# Substitutions in an antibody against holo-[acyl-carrier-protein] synthase

The target was holo-[acyl-carrier-protein] synthase from Pelodictyon phaeoclathratiforme. Its site was a mostly helical surface rich in basic and aromatic residues, and the binder was an antibody Fv.

Target sequence: MEIGVDIVDLDRIEKAYNRYGVKFLQRFLSEEEITLCLQKPQVIASIAGRFAAKEAVVKALGTGFSSGVHWKSFAILNDKQGRPFVQPADAGCFPACGAIKISIAHDRHAAIATALIEWV

Starting binder: VH: QVQLVQSGAEVKKPGASVKVSCKASGYTFTDYSMHWVRQAPGQGLEWIGYILPDNGFAYYNQKFKNRVTMTRDTSTSTAYMELSRLRSEDTAVYYCARDGWTDRDLDYYDMIWGQGTTLTVSS VL: DIQMTQSPSSLSASVGDRVTITCKASQSNVGGRPLIVNWYQQKPGKAPKLLIYATSSLQSGVPSRFSGSGSGTDFTLTISPVQAEDFATYYCQQNDGLPLTFGAGTKLELK

In silico complex, binder last:
């Protein structure tokens, strides 16, 4: 079992988003993730949470962002209950592993995400 | 010095394809998004799409989705845009433009444009 | 798609004048969050040049006689005083939705 954690400053995300708009998001979010974020009144927290979650996942994988896994290789989506989950872009993008579990929280300053990976 | 140098003018017949190149220099090619924009004679600017040079991911304006392909070669720091099944209305100047944003320096912004590539599509 | 309606399509001015170019977006953001609009200058035969980013932020090296403002769906570029080198075409561009879209342009001509 591997764990990753990441914390992201909301002011940093807000500065980038207010400066560049969707051009900022296009670097690290899928189009589906962009749509989800822009539908929320608290768009900055939504963006920052997904940024932190993607960092946490790659830390748990032990790879970082590299040739096999990049920002667009997977999406952070929500289920019908609003819980975040990881959706690979295709079945082969991650090493062989069991479930990837994530959790995201934020306050007025930061978003934090954790990722747990069970190897099979 | 940051620079984007595009390939030369092209003349094509309807139904053909064109591949425009955009060679980057003076910066780390893989750190920035590359956009493509066109401008028909006497008309405004139209966004075609972008590519992320570090991983090759591209997203296209739906208007062009079935006809455009964006690629890059990181060993030569060159982005490419290929447009197929050309029509007379594809006659335009095609620009590459490096986005000013990088995750390496969020306080930095300097958007850079290529000089443009003129495409003429005529029978 | 977010359409950007730019007006006027052309205008004439003398050196020293104050001019205002407007741009209106076809839709607003969720929760009333202002759109993020860039302004570009383009001279004949040249690539566009960024003047204003993030609605009101002046790009480095651009003279302070250029200013941008706006909120919601309504945006302006102001040039005061107009200089001889400012006769060009100006475009707004929204950064809030895909596809990215530009206004049709405003040609500023010497009176």
């Amino acid at each position: 079992m591997e764990i990753g954690v990441d914390i992201v400053d909301l002011d940093r995300i807000e500065k980038a988003y207010n400066r560049y708009g969707v051009k900022f998001l296009q670097r690290f979010l899928s189009e589906e993730e962009i749509t989800l974020c822009l539908q929320k009144p608290q768009v900055i927290a939504s963006i920052a949470g997904r940024f932190a979650a993607k960092e946490a996942v790659v830390k748990a994988l032990g790879t970082g962002f590299s040739s096999g896994v990049h920002w667009k290789s997977f999406a952070i989506l929500n289920d019908k209950q609003g819980r975040p989950f990881v959706q690979p872009a295709d079945a082969g993008c991650f090493p062989a592993c069991g479930a990837i579990k994530i959790s995201i929280a934020h306050d007025r300053h930061a978003a934090i995400a954790t990722a747990l990976i069970e190897w099979v | 010095q940051v620079q984007l140098v595009q390939s030369g003018a092209e003349v094509k017949k309807p139904g053909a394809s064109v591949k425009v190149s955009c060679k980057a220099s003076g910066y780390t090619f893989t750190d920035y998004s590359m956009h493509w924009v066109r401008q028909a004679p006497g008309q405004g600017l139209e966004w075609i799409g972008y590519i992320l040079p570090d991983n090759g991911f591209a997203y296209y304006n739906q208007k062009f989705k079935n006809r455009v392909t964006m690629t890059r070669d990181t060993s030569t720091s060159t982005a490419y845009m290929e447009l197929s099944r050309l029509r007379s209305e594809d006659t335009a100047v095609y620009y590459c433009a490096r986005d000013g944003w990088t995750d390496r320096d969020l306080d930095y912004y300097d958007m850079i444009w290529g000089q443009g590539t003129t495409l003429t599509v005529s029978s | 798609d977010i359409q950007m309606t730019q007006s006027p399509s052309s205008l004439s001015a003398s050196v020293g004048d104050r001019v205002t170019i407007t741009c209106k977006a076809s839709q607003s953001n969720v929760g009333g969050r202002p759109l993020i609009v860039n302004w570009y200058q383009q001279k004949p035969g040249k690539a566009p040049k960024l003047l204003i980013y993030a609605t009101s932020s002046l790009q480095s090296g651009v003279p302070s006689r250029f200013s941008g403002s706006g909120s919601g769906t309504d945006f302006t570029l102001t040039i005061s005083p107009v200089q001889a080198e400012d006769f060009a075409t100006y475009y707004c561009q929204q950064n809030d939705g895909l596809p990215l879209t530009f206004g049709a342009g405003t040609k500023l001509e010497l009176k």

All structures and outcomes here came from computation, not from an assay. Numbering is sequential along each chain rather than following an antibody scheme. Binder residues are marked heavy-chain or light-chain, and unmarked residues are the target's. Each design was built on and compared with the best so far, called the reference.

## 1. Heavy-chain D99->E, light-chain R33->G and N95->D

Originally, heavy-chain D99 rested against K23, light-chain R33 hydrogen-bonded to Y17, and light-chain N95 shared a backbone hydrogen bond with V22. For predicted binding, the combination was severely detrimental. No reliable pose emerged, so no single substitution could be blamed.

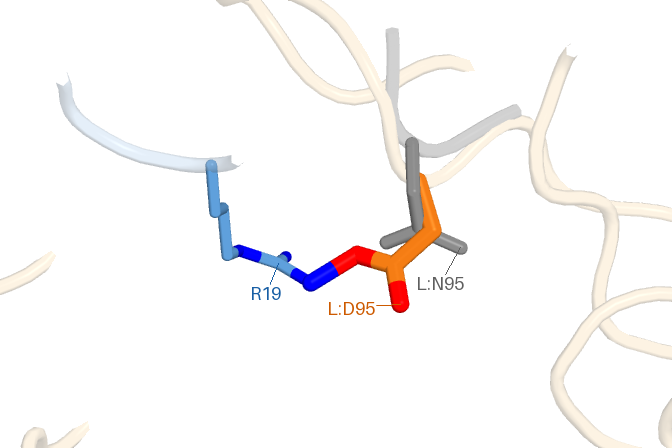
Light-chain N95->D near R19, with the old binder laid onto the new pose, the old side chain gray, the new one orange and the target blue. Throughout, dashed lines are the polar contacts of just the one model drawn; the discussion ignores those that don't recur across predictions.

## 2. Heavy-chain L52->Q

The leucine lay against R27 and K72. Carrying glutamine, the binder was predicted to be weaker than the reference. The amide hydrogen-bonded to the backbone of Q26 and R27, while light-chain contacts with Y17 and R19 were lost. Nonpolar packing probably suited the long arginine and lysine stems better.

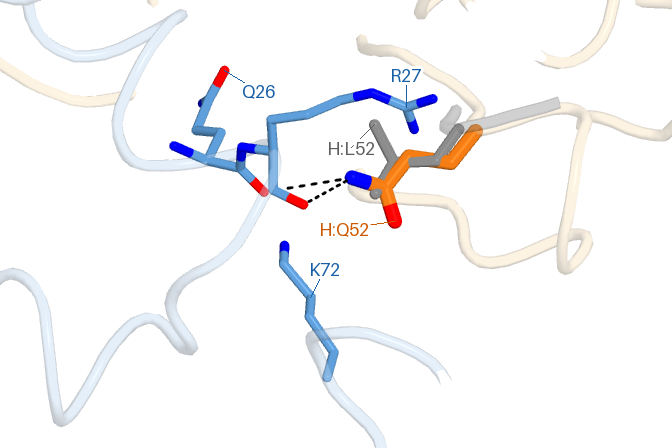
Heavy-chain L52->Q with Q26, R27 and K72.

## 3. Heavy-chain D31->E, light-chain R33->F and G97->L

The backbone of heavy-chain D31 hydrogen-bonded to R27, light-chain R33 held Y17, and light-chain G97 grazed V22. This variant was modelled as binding far less tightly than the reference. Its pose was too uncertain to explain why.

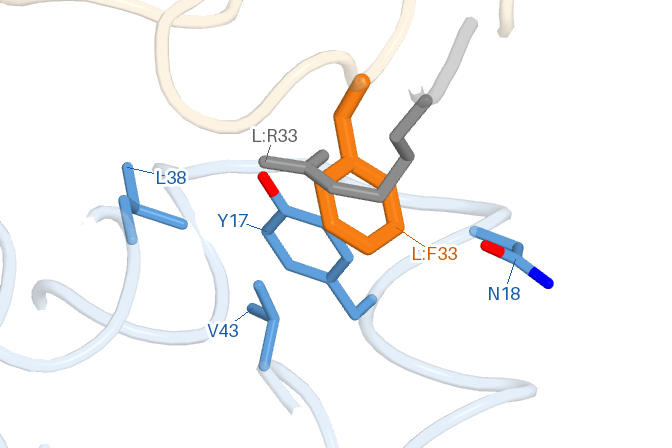
Light-chain R33->F with Y17, N18, L38 and V43.

## 4. Heavy-chain T30->Y

The threonine hydrogen-bonded to R27 through its backbone. With tyrosine, the binder ended up with worse predicted binding. The ring may have been hard to accommodate, but no dependable pose supported that guess.

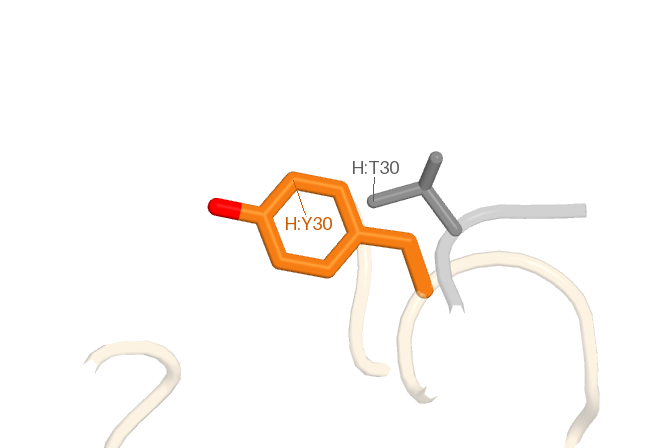
Heavy-chain T30->Y, with no target residue close enough to draw.

## 5. Heavy-chain F57->D

The phenylalanine leaned on K72. The binder with aspartate was predicted to outbind the reference by a wide margin, and replaced it. The carboxylate formed a salt bridge with K72, and heavy-chain Y50 traded its hydrogen bond to that lysine for one to Q26. K72 apparently preferred an opposite charge here to an aromatic face.

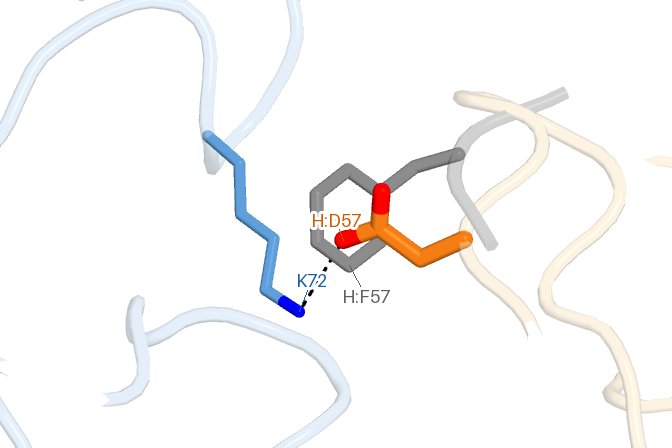
Heavy-chain F57->D with K72.

## 6. Heavy-chain N55->D

The asparagine sat against H70. As far as modelled binding went, the substitution was detrimental. The aspartate left H70 for a salt bridge with K72, and heavy-chain W101 lost its packing against R27. Since heavy-chain D57 already paired with K72, a second acid probably added too little to cover those losses.

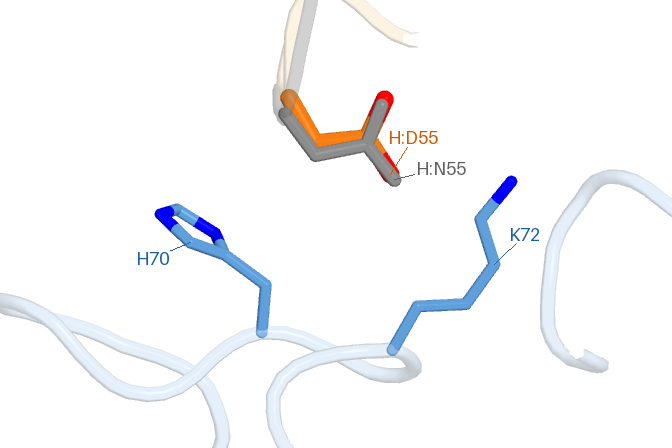
Heavy-chain N55->D with H70 and K72.

## 7. Light-chain D96->N

The aspartate touched G21 and hydrogen-bonded to the V22 backbone. Carrying asparagine, the design was predicted to be a stronger binder and became the reference. The amide hydrogen-bonded to the N18 backbone and lay against Y20, while heavy-chain R104 gained a salt bridge with E55. Unlike aspartate, asparagine can donate a hydrogen bond to backbone carbonyls, which may explain its fit at this helix end.

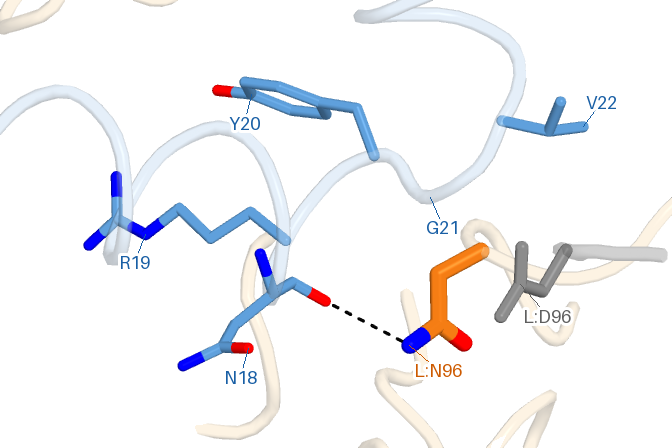
Light-chain D96->N with N18, R19, Y20, G21 and V22.

## 8. Light-chain I36->T

The isoleucine contacted R19. The threonine variant was computed to bind about as tightly as the reference and was not kept. It hydrogen-bonded to the R19 backbone, while the bridge from heavy-chain R104 to E55 disappeared. Gains and losses seemingly cancelled.

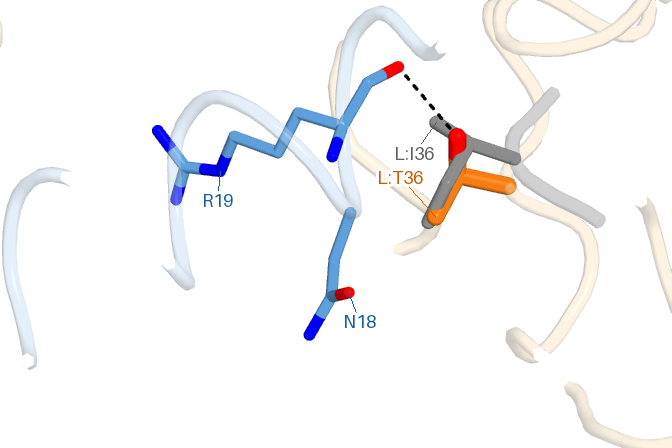
Light-chain I36->T with N18 and R19.

## 9. Heavy-chain W101->I and L106->W, light-chain N96->M

Heavy-chain W101 nestled against Y20, F24 and R27, heavy-chain L106 touched R12, and light-chain N96 engaged N18 and Y20. After these substitutions, predicted binding ended up far worse.

The pose shifted. The isoleucine kept Y20 and F24 but lost R27, and the methionine touched Y17 without the old hydrogen bond. The new tryptophan spread across R12, I13, A16, F24 and F51. Relocating so much bulk may have disturbed the fit, although no substitution was isolated.

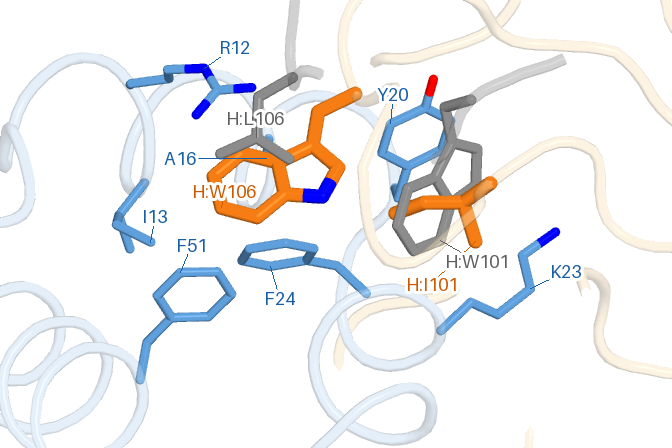
Heavy-chain L106->W and W101->I with R12, I13, A16, Y20, K23, F24 and F51.

## 10. Heavy-chain D99->E

The aspartate formed a salt bridge with K23. The binder with glutamate matched the reference in predicted affinity and was not adopted. The bridge survived, suggesting that the flexible lysine could reach an acid of either length.

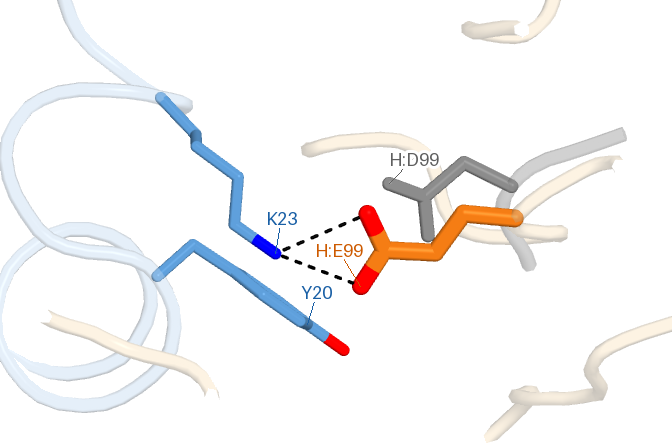
Heavy-chain D99->E with Y20 and K23.

## 11. Light-chain R33->L

The arginine hydrogen-bonded to the side chain and backbone of Y17, and packed against Y17 and G21. For computed binding, leucine was strongly detrimental. It touched Y17 and N18 without hydrogen bonds, and heavy-chain D103 lost hold of W71. In this background, nothing seemed to offset the lost polar contacts.

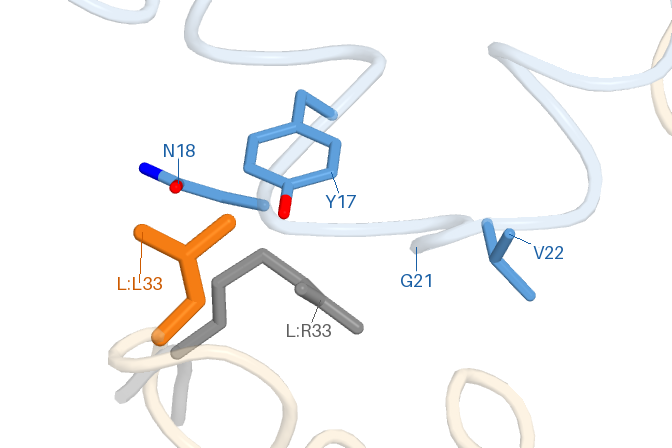
Light-chain R33->L with Y17, N18, G21 and V22.

## 12. Heavy-chain D54->W and N55->Y, light-chain L100->E

Heavy-chain D54 formed a salt bridge with R27 and, like heavy-chain N55, touched H70. Light-chain L100 only brushed K23. Carrying all three substitutions, the binder was expected to be weaker than the reference.

The tryptophan met S66, S67 and H70, the tyrosine met R27, H70 and K72, and the glutamate paired with K23. Adjacent large rings might have crowded the loop, but their effects could not be separated from the glutamate's.

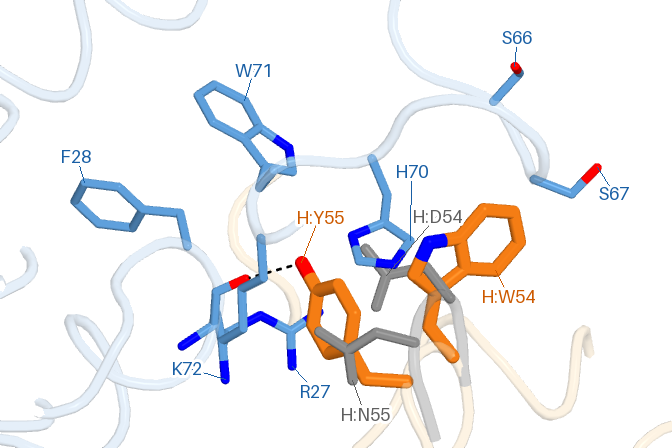
Heavy-chain N55->Y and D54->W with target residues including R27, S66, S67, H70 and K72.

## 13. Heavy-chain D54->F

The aspartate paired with R27 and rested on H70. The phenylalanine variant was predicted to bind about as tightly as the reference, which stayed in place. Its ring lay against R27, H70, W71 and K72, so broader packing plausibly made up for the salt bridge.

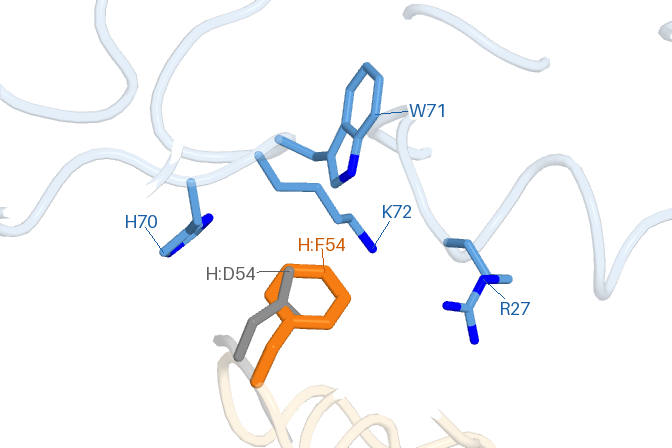
Heavy-chain D54->F with R27, H70, W71 and K72.

## 14. Heavy-chain D99->E and D103->L, light-chain R33->L

Heavy-chain D99 paired with K23, and light-chain R33 hydrogen-bonded to Y17. Heavy-chain D103 bridged to R27, hydrogen-bonded to W71 and touched F51. With these substitutions, the binder ended up slightly better in predicted binding and became the reference.

The glutamate kept K23, and light-chain L33 touched Y17 and N18. Heavy-chain L103 settled among F24, R27, F28, F51 and W71, its backbone hydrogen-bonding to R12. Individually, the other two substitutions had been neutral and strongly unfavorable, hinting that leucine suited this aromatic pocket. It was never tested alone, however, so the gain belonged to the combination.

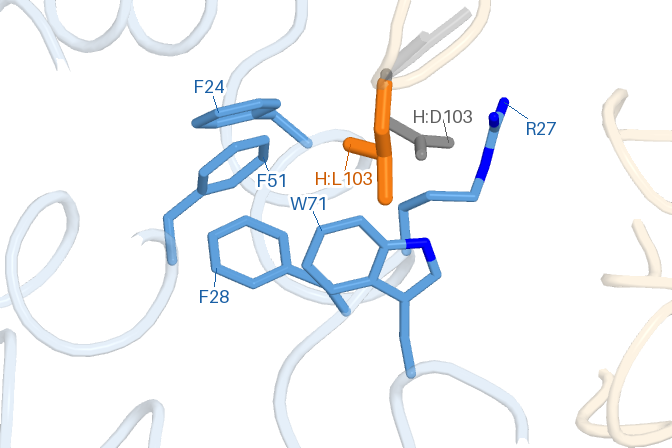
Heavy-chain D103->L with F24, R27, F28, F51 and W71.

## 15. Light-chain L100->D

The leucine scarcely reached K23. The binder with aspartate was modelled as matching the reference and was not kept. It formed a salt bridge with K23, but light-chain N95 lost a hydrogen bond to that lysine and heavy-chain R104 lost E55. Already paired with heavy-chain E99, K23 probably had little more to offer.

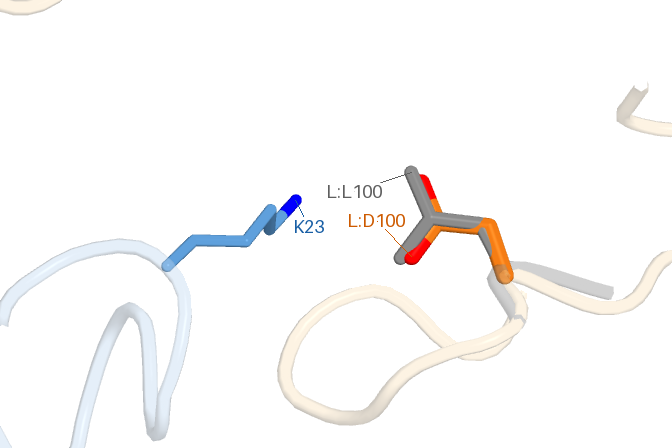
Light-chain L100->D with K23.

## 16. Heavy-chain S33->E

The serine made only glancing contact with R27. As far as predicted binding went, glutamate was detrimental. It bridged to K23 and R27, while heavy-chain R104 lost E55 and heavy-chain L106 lost F24. The added charge and length may have unsettled CDR-H3.

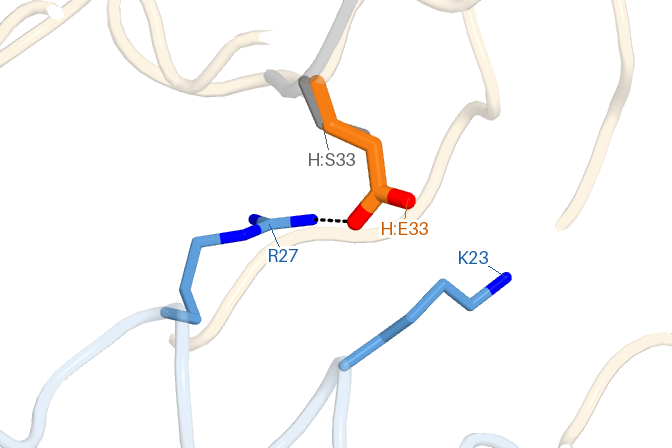
Heavy-chain S33->E with K23 and R27.

## The overall best and what the predictions favored

Design 14 finished best, with far better predicted binding than the start. It carried heavy-chain F57->D, D99->E and D103->L, plus light-chain R33->L and D96->N.

Final binder: VH: QVQLVQSGAEVKKPGASVKVSCKASGYTFTDYSMHWVRQAPGQGLEWIGYILPDNGDAYYNQKFKNRVTMTRDTSTSTAYMELSRLRSEDTAVYYCAREGWTLRDLDYYDMIWGQGTTLTVSS VL: DIQMTQSPSSLSASVGDRVTITCKASQSNVGGLPLIVNWYQQKPGKAPKLLIYATSSLQSGVPSRFSGSGSGTDFTLTISPVQAEDFATYYCQQNNGLPLTFGAGTKLELK

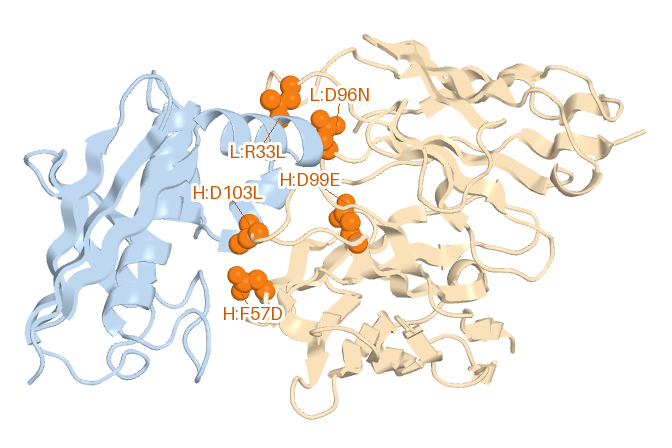
The final complex, with the target pale blue, the binder pale orange and side chains differing from the start as orange spheres.

The predictions favored a nonpolar CDR-H3 center, with heavy-chain W101, L103 and L106 covering the aromatic patch around F24. Around it they favored matched charges: heavy-chain D57 for K72, either acid at heavy-chain position 99 for K23, and, though never varied, heavy-chain D107 for K15 and heavy-chain R104 for E55. They also preferred leucine at heavy-chain position 52 and neutral amides at heavy-chain position 55 and light-chain position 96. Heavy-chain position 54 accepted either aspartate or phenylalanine.

Extra acids beside already paired lysines were neutral or harmful despite forming salt bridges. The predictions also disfavored tyrosine at heavy-chain position 30 and the combinations that introduced tryptophan. Light-chain R33 was safer retained, since its replacement was tolerated only alongside heavy-chain E99 and L103.